# Tuning a minibinder against a plant ubiquitin-like domain

The binder covers an exposed strand, a neighbouring helix and nearby loops on a ubiquitin-like domain-containing protein from Nepetoideae. This surface mixes nonpolar patches with lysines and arginines.

Target sequence: MEGRATTSGKSRLDQPLQHKTVVAIKSQDGDTAYYRVEREKKIGVLLSIYCKGRNIKKSDVTFIHDGVRIQPTKTFIQLGIKDGDEIDAMVHQNGGGYLC

Starting 94-residue binder: QKNIKDFSSFLEEKINKKELQELKKLFQKEFEKLIKKLEKVSSKKELKKLDKEVDKLWEEKWKKSDNPQDIYVDIVLDNFLTIFDKEKEEKLSQ

Computed backbone of the complex, before any changes:
């Protein structure tokens, strides 16, 4: 039966080269965007896409995963991001001059 | 999960291919210098030092492309880093 029996049904291990996963970016306003990404890619372009979609500068946003600030040069694997994980996008306030 | 965007497909919507090719030319010589450095690496210490140099350079360029419309710079940098990482893995496996 096609040799799938050798995997013993372990879905995560069955695809050790599975290079895609779903990650969410949560905005402060409660909006959430979902992306299917390649796990071995560096996260920086995703962060840039988020900023472009919201027309905000990268320097005005801090991205947090598991309470830790994300470095844009890290891969999703290096960050420990798992399928369905959420990234918090924290837009900086310059003294609270906008609605929040 | 109805609005899950496949990242590769989403990027193609945002890319002007002419501008991407022009930016690749702009960064090509700098990237070639890094690849030549990688070819000359003869120890794991040297590899780690070069890897840190590349990460620092990437982060500096990523930060410089601060405006949302500068996305092409980030895409070009990511493409070059992908190639660099592949060459690095090949060197480590030898």

All structures and binding effects here come from computation, and none is an experimental measurement. Each mutant is built from and compared with the working design, the best so far.

## 1. L23Q

L23Q leaves predicted affinity about the same. Neither leucine nor glutamine at this helix 2 position touches the target steadily, so the starting binder remains the working design.

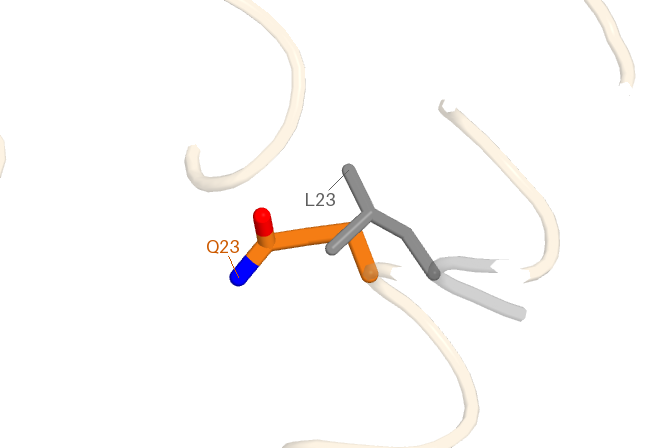
L23Q, with no target residue near enough to draw; close-ups show old side chains in gray, new ones in orange and target residues in blue. Each close-up shows one of several predicted models, with close polar atoms joined by dashes; the text counts only contacts that most of the models share.

## 2. I4L and I71L

With I4L and I71L, the mutant is predicted to bind better. In the binder's strand, Leu4 still meets target Val22, Tyr34, Tyr35 and Arg36; in helix 4, Leu71 still meets target Ser48, Ile49 and Lys52. Unchanged partners leave the gain unexplained, though leucine's branching may fit better. Both substitutions are kept.

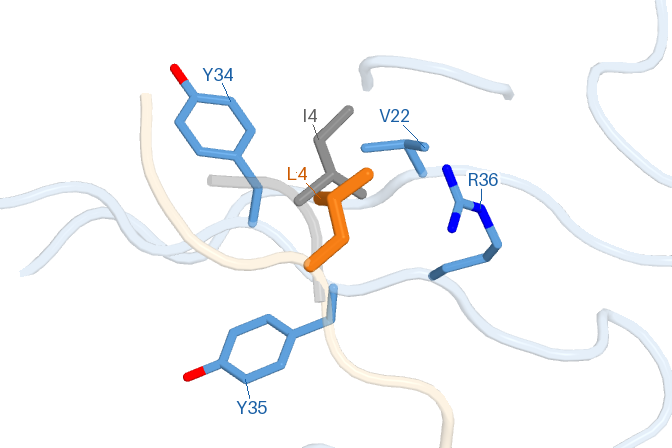
I4L beside target Val22, Tyr34, Tyr35 and Arg36.

## 3. E59K, D74S and D78E

Predicted affinity is much lower with E59K, D74S and D78E. In helix 4, Ser74 reduces a salt bridge with target Lys58 to a hydrogen bond, and Glu78 gives up one with target Lys41 while reaching Lys42. In helix 3, Lys59 moves from target Thr73 to Gln71 and Pro72. Losing negative charge against a basic surface may be the cost, and the mutant is dropped.

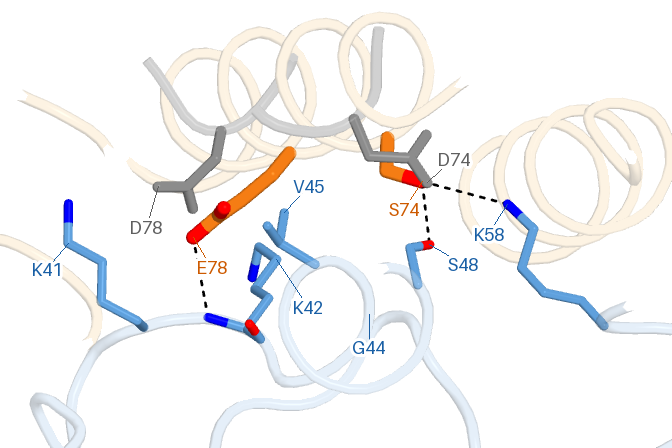
D74S and D78E with target Lys41, Lys42, Gly44, Val45, Ser48 and Lys58.

## 4. L4M, D55S and D74E

The L4M, D55S and D74E mutant is predicted to bind far worse. Met4 loses target Arg36, and Ser55 in helix 3 loses the salt bridge to target Lys42. Glu74 still bonds to target Ser48 and Lys58, but binder Asp66 loses hydrogen bonds nearby, perhaps displaced by the longer acid. No single cause is isolated, and none of the substitutions is kept.

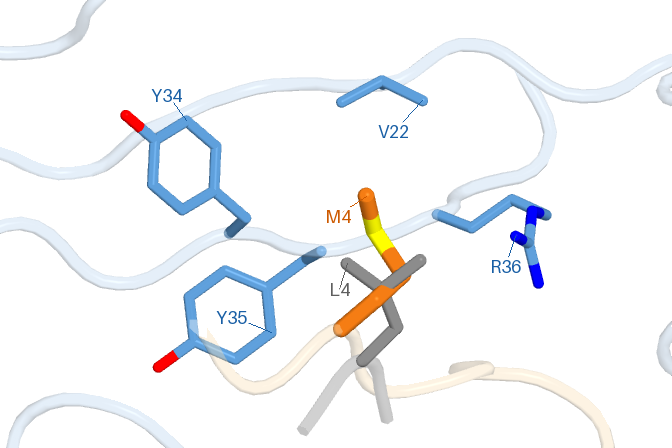
L4M beside target Val22, Tyr34, Tyr35 and Arg36.

## 5. F7L and Q69G

F7L with Q69G is predicted to bind about as well, and is not kept. In helix 1, Leu7 retains target Val37, Leu46 and Ile49, loses Val45 and forms a backbone hydrogen bond with Arg36, so the ring seems dispensable. Loop position 69 only grazes target Lys52 either way.

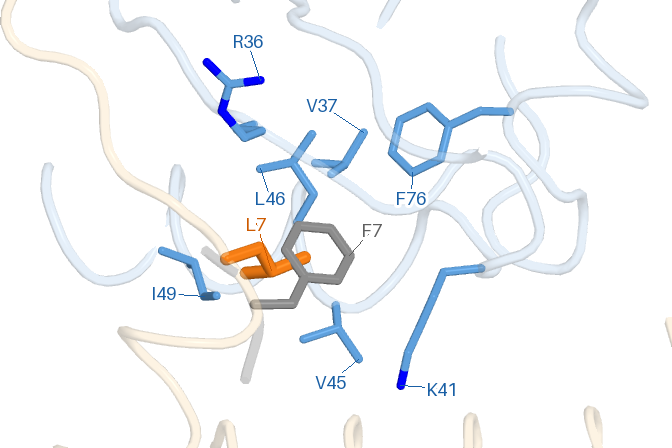
F7L among target Arg36, Val37, Lys41, Val45, Leu46, Ile49 and Phe76.

## 6. F7V

Predicted affinity is higher with F7V, which joins the working design. Val7 gives up target Val45 and Leu46, keeps Val37 and Ile49, and adds Tyr35 and a backbone hydrogen bond with Arg36. Leu7 made that bond too, so valine's advantage may be its compact fit against the target strand.

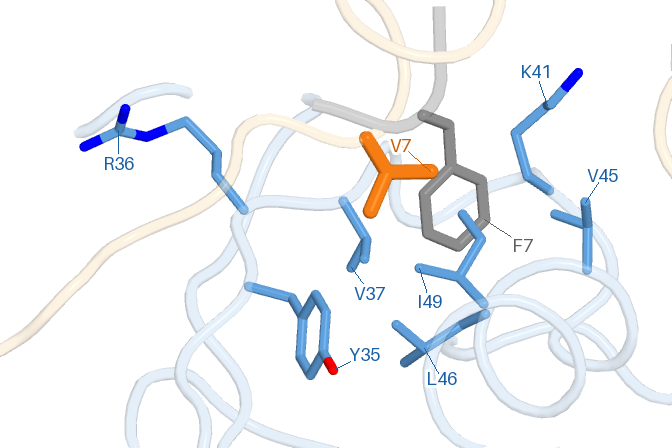
F7V among target Tyr35, Arg36, Val37, Lys41, Val45, Leu46 and Ile49.

## 7. F10Y

F10Y makes no clear difference to predicted affinity and is set aside. Either ring rests on target Ile49 from helix 1, and the added hydroxyl finds no steady target partner.

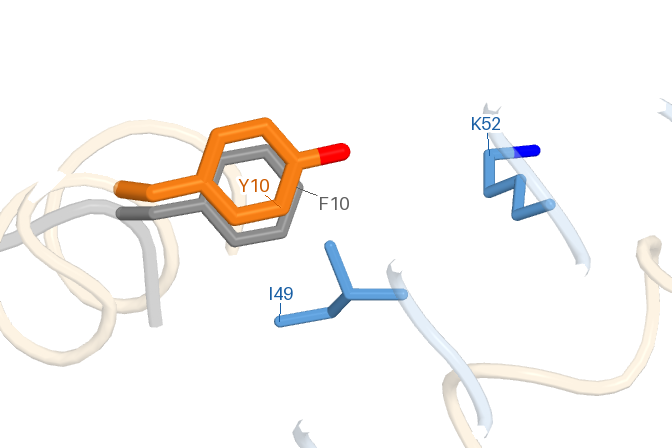
F10Y near target Ile49 and Lys52.

## 8. W62F

The W62F mutant is predicted to bind worse, so Trp62 stays in helix 3. Phenylalanine still touches target Gly44, Lys58 and Pro72, but loses Leu47 and the hydrogen bonds to Ser48 and the Gly44 backbone. Its smaller ring, lacking the indole NH, probably serves this site less well in this design.

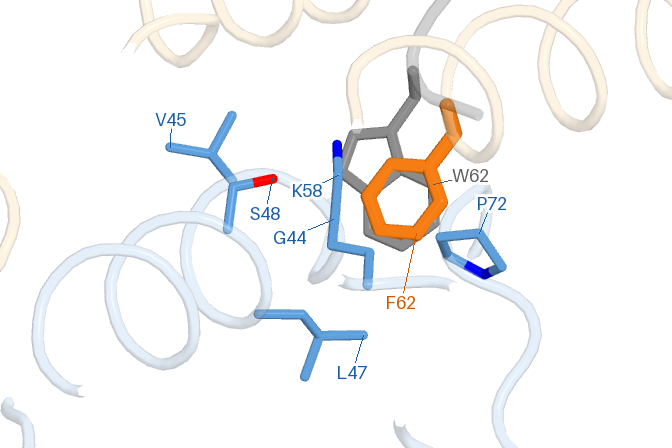
W62F with target Gly44, Val45, Leu47, Ser48, Lys58 and Pro72.

## 9. K5V, F10Y and D78F

Together, K5V, F10Y and D78F are predicted to bind better, and all are carried forward. Val5 preserves the strand pairing with target Tyr34 and Arg36, and Tyr10 stays on target Ile49. Phe78 trades the salt bridge with target Lys41 for broad packing across Lys42, Gly44, Val45, Pro72 and Thr73. Covering that patch is a plausible source of the gain, though Val5 may contribute.

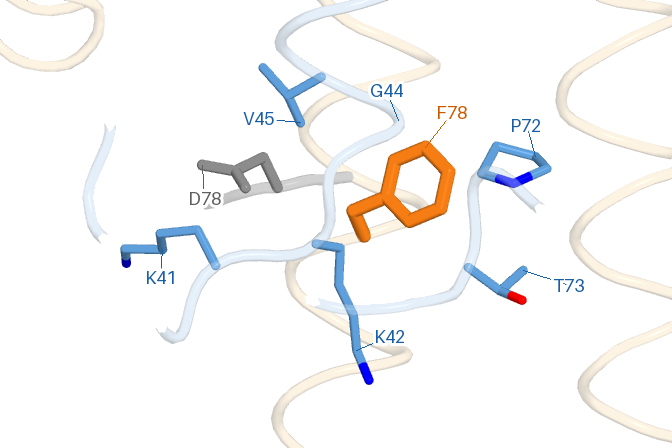
D78F with target Lys41, Lys42, Gly44, Val45, Pro72 and Thr73.

## 10. Q69N

Predicted affinity holds level with Q69N. Where glutamine only brushed target Lys52, Asn69 packs against it and adds a backbone hydrogen bond. The closer contact brings no evident benefit, and Gln69 stays.

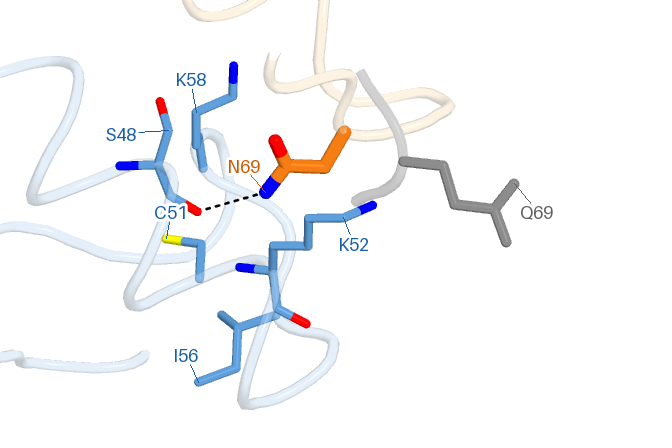
Q69N near target Ser48, Cys51, Lys52, Ile56 and Lys58.

## 11. S8E and W62F

Pairing S8E with W62F gives similar predicted affinity, and neither is adopted. In helix 1, Glu8 turns a hydrogen bond with target Lys20 into a salt bridge, but approaches the like-charged target Glu38. Phe62 again loses the indole's hydrogen bonds, now without an evident penalty; binder Phe78, covering part of the same patch, may compensate.

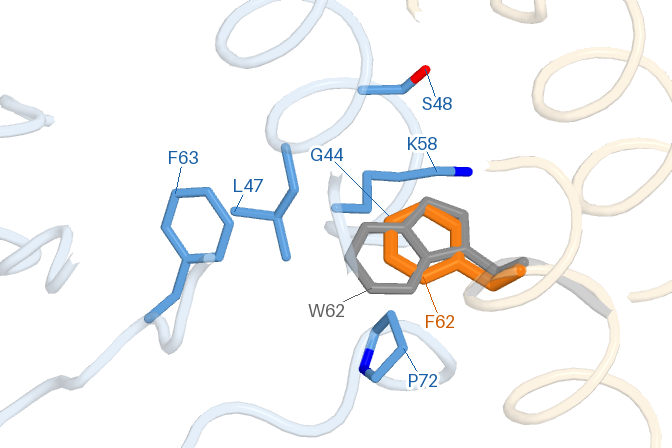
W62F with target Gly44, Leu47, Ser48, Lys58, Phe63 and Pro72.

## 12. S8E and F80Y

The S8E and F80Y mutant is predicted to match the working design, which stands. Glu8 again sits between attraction to target Lys20 and repulsion from target Glu38. Position 80 in helix 4 has no lasting target contact with either ring.

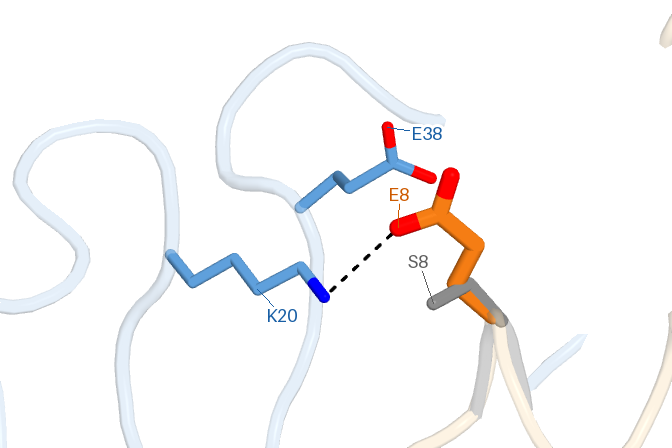
S8E with target Lys20 and Glu38.

## 13. L4I

Reverting with L4I barely alters predicted affinity, and Leu4 stays. Both isomers touch target Val22, Tyr34, Tyr35 and Arg36. This hints that Leu71 supplied the gain in mutant 2, although the binder has changed since.

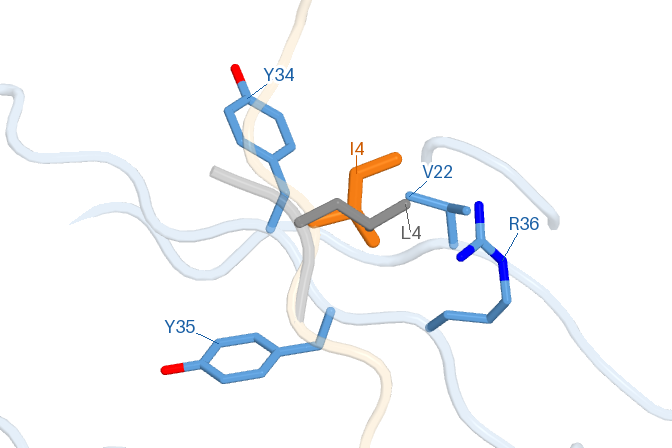
L4I beside target Val22, Tyr34, Tyr35 and Arg36.

## 14. E30D

E30D is neutral for predicted affinity and is not retained. Neither acid at this helix 2 position engages the target.

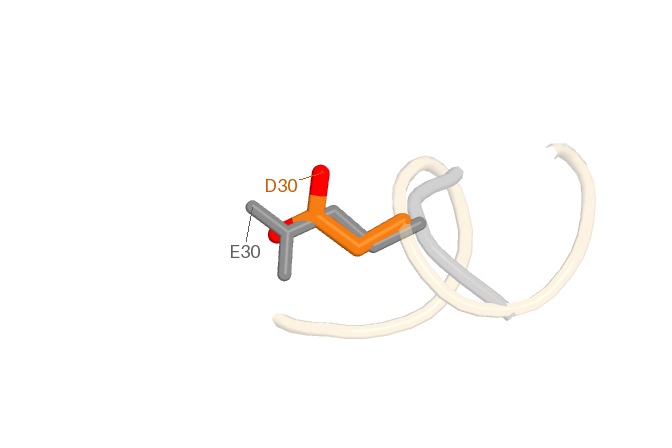
E30D, with no target residue close enough to show.

## 15. K61I and W62F

With K61I and W62F, predicted affinity is essentially unchanged, and both are passed over. Position 61 in helix 3 has no steady target partner before or after. Phe62 forfeits the indole's hydrogen bonds but packs against target Gly44, Leu47, Lys58 and Pro72, again suggesting tolerance once binder Phe78 is present.

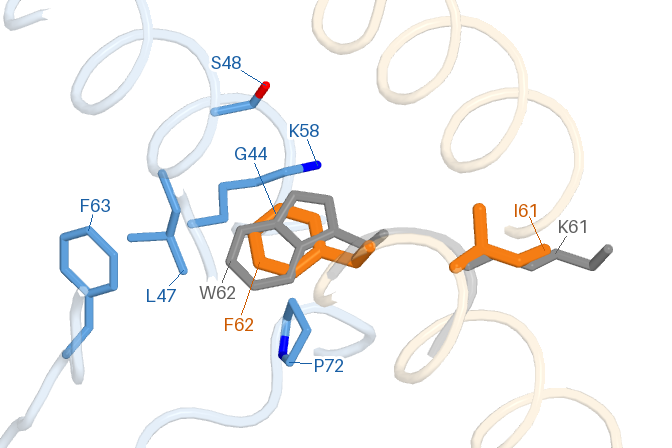
W62F and K61I with target Gly44, Leu47, Ser48, Lys58, Phe63 and Pro72.

## 16. K2P and I75V

K2P plus I75V is predicted to bind comparably, leaving the working design in place. Position 2, in the N-terminal loop, stays clear of the target, while position 75 in helix 4 only skims target Val45 with either side chain.

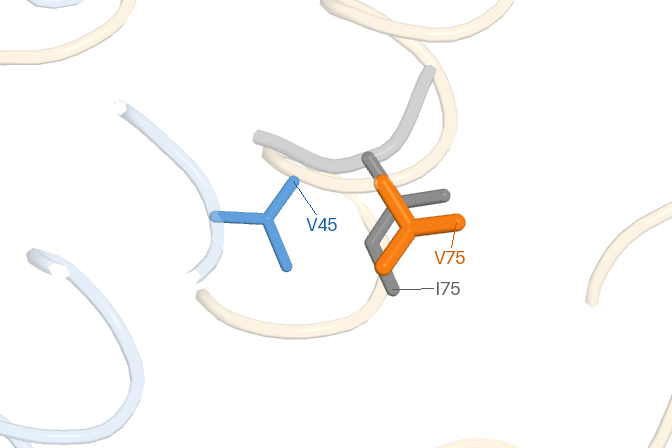
I75V near target Val45.

## 17. N3W, L11S and Q69D

Predicted affinity hardly moves with N3W, L11S and Q69D, and none is kept. Strand position 3 and loop position 69 still just brush target Tyr34 and Lys52, respectively. In helix 1, Ser11 loses leucine's packing on target Val45 and Ile49, possibly offset as binder Val7 reaches target Leu46.

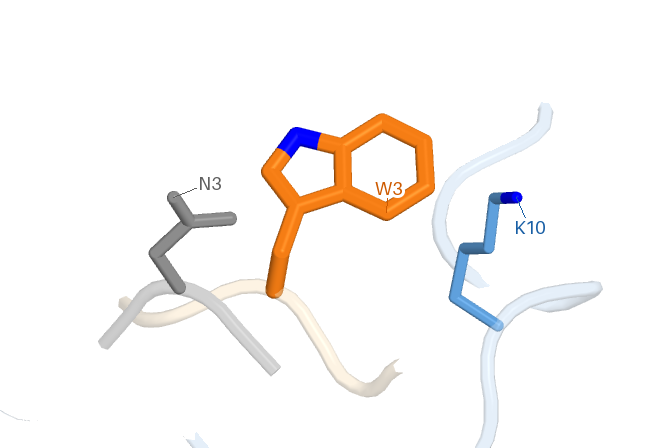
N3W near target Lys10.

## 18. D74M and D85I

The D74M and D85I mutant is predicted to bind much worse and is discarded. Both helix 4 positions lose steady contact: Asp74 had bonded to target Ser48 and Lys58, and Asp85 to target Lys42. Nonpolar side chains cannot replace these salt bridges, a likely explanation, though their separate costs are unknown.

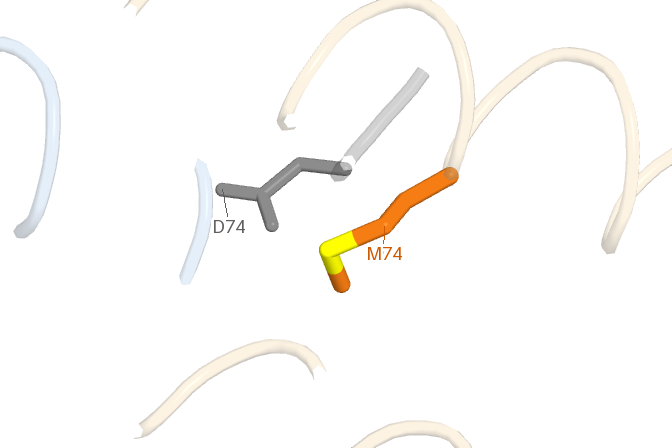
D74M, with the old binder laid onto the new pose and no target residue near enough to draw.

## 19. S8E

On its own, S8E leaves predicted affinity level, so Ser8 stays. The salt bridge gained with target Lys20 may be cancelled by repulsion from target Glu38.

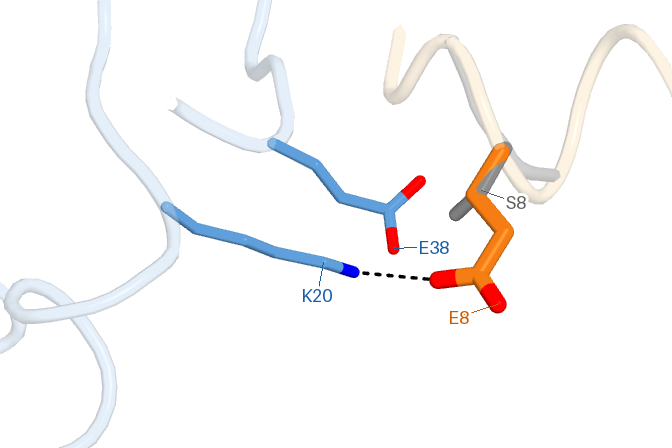
S8E with target Lys20 and Glu38.

## What the predictions favor against this target

The best design is mutant 9, carrying I4L, K5V, F7V, F10Y, I71L and D78F. It is predicted to bind far better than the starting binder, with a confidently modelled interface.

Final binder: QKNLVDVSSYLEEKINKKELQELKKLFQKEFEKLIKKLEKVSSKKELKKLDKEVDKLWEEKWKKSDNPQDLYVDIVLFNFLTIFDKEKEEKLSQ

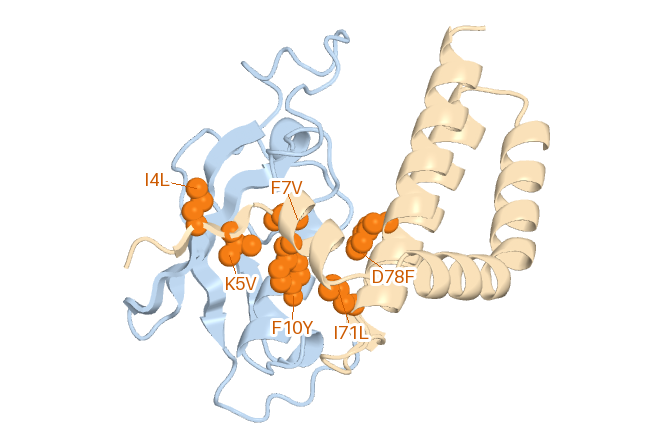
The final complex, with the target pale blue, the binder pale orange and side chains that differ from the start as orange spheres.

Along the target's exposed strand, the predictions favor backbone pairing through binder positions 5 and 7, leucine or isoleucine at 4, and a compact valine at 7. Against the target helix they favor leucine at 71 and a phenylalanine at 78 that reaches target Pro72 and Thr73, though both arrived with other substitutions. Tryptophan is the safer choice at binder position 62, where phenylalanine is tolerated only in the later background.

Around this core, the modelled interface uses binder acids: Asp6 for target Lys20 and Arg36, Asp55 for Lys74, Glu59 for Arg69, Asp74 for Lys58 and Asp85 for Lys42, while binder Asp66 hydrogen-bonds to target Lys58 and Ser59. Above all, the predictions argue against replacing binder Asp74: every large loss includes a substitution there, even to glutamate, although never alone. They show no benefit from an acid beside target Glu38, or from changing positions that scarcely reach the target.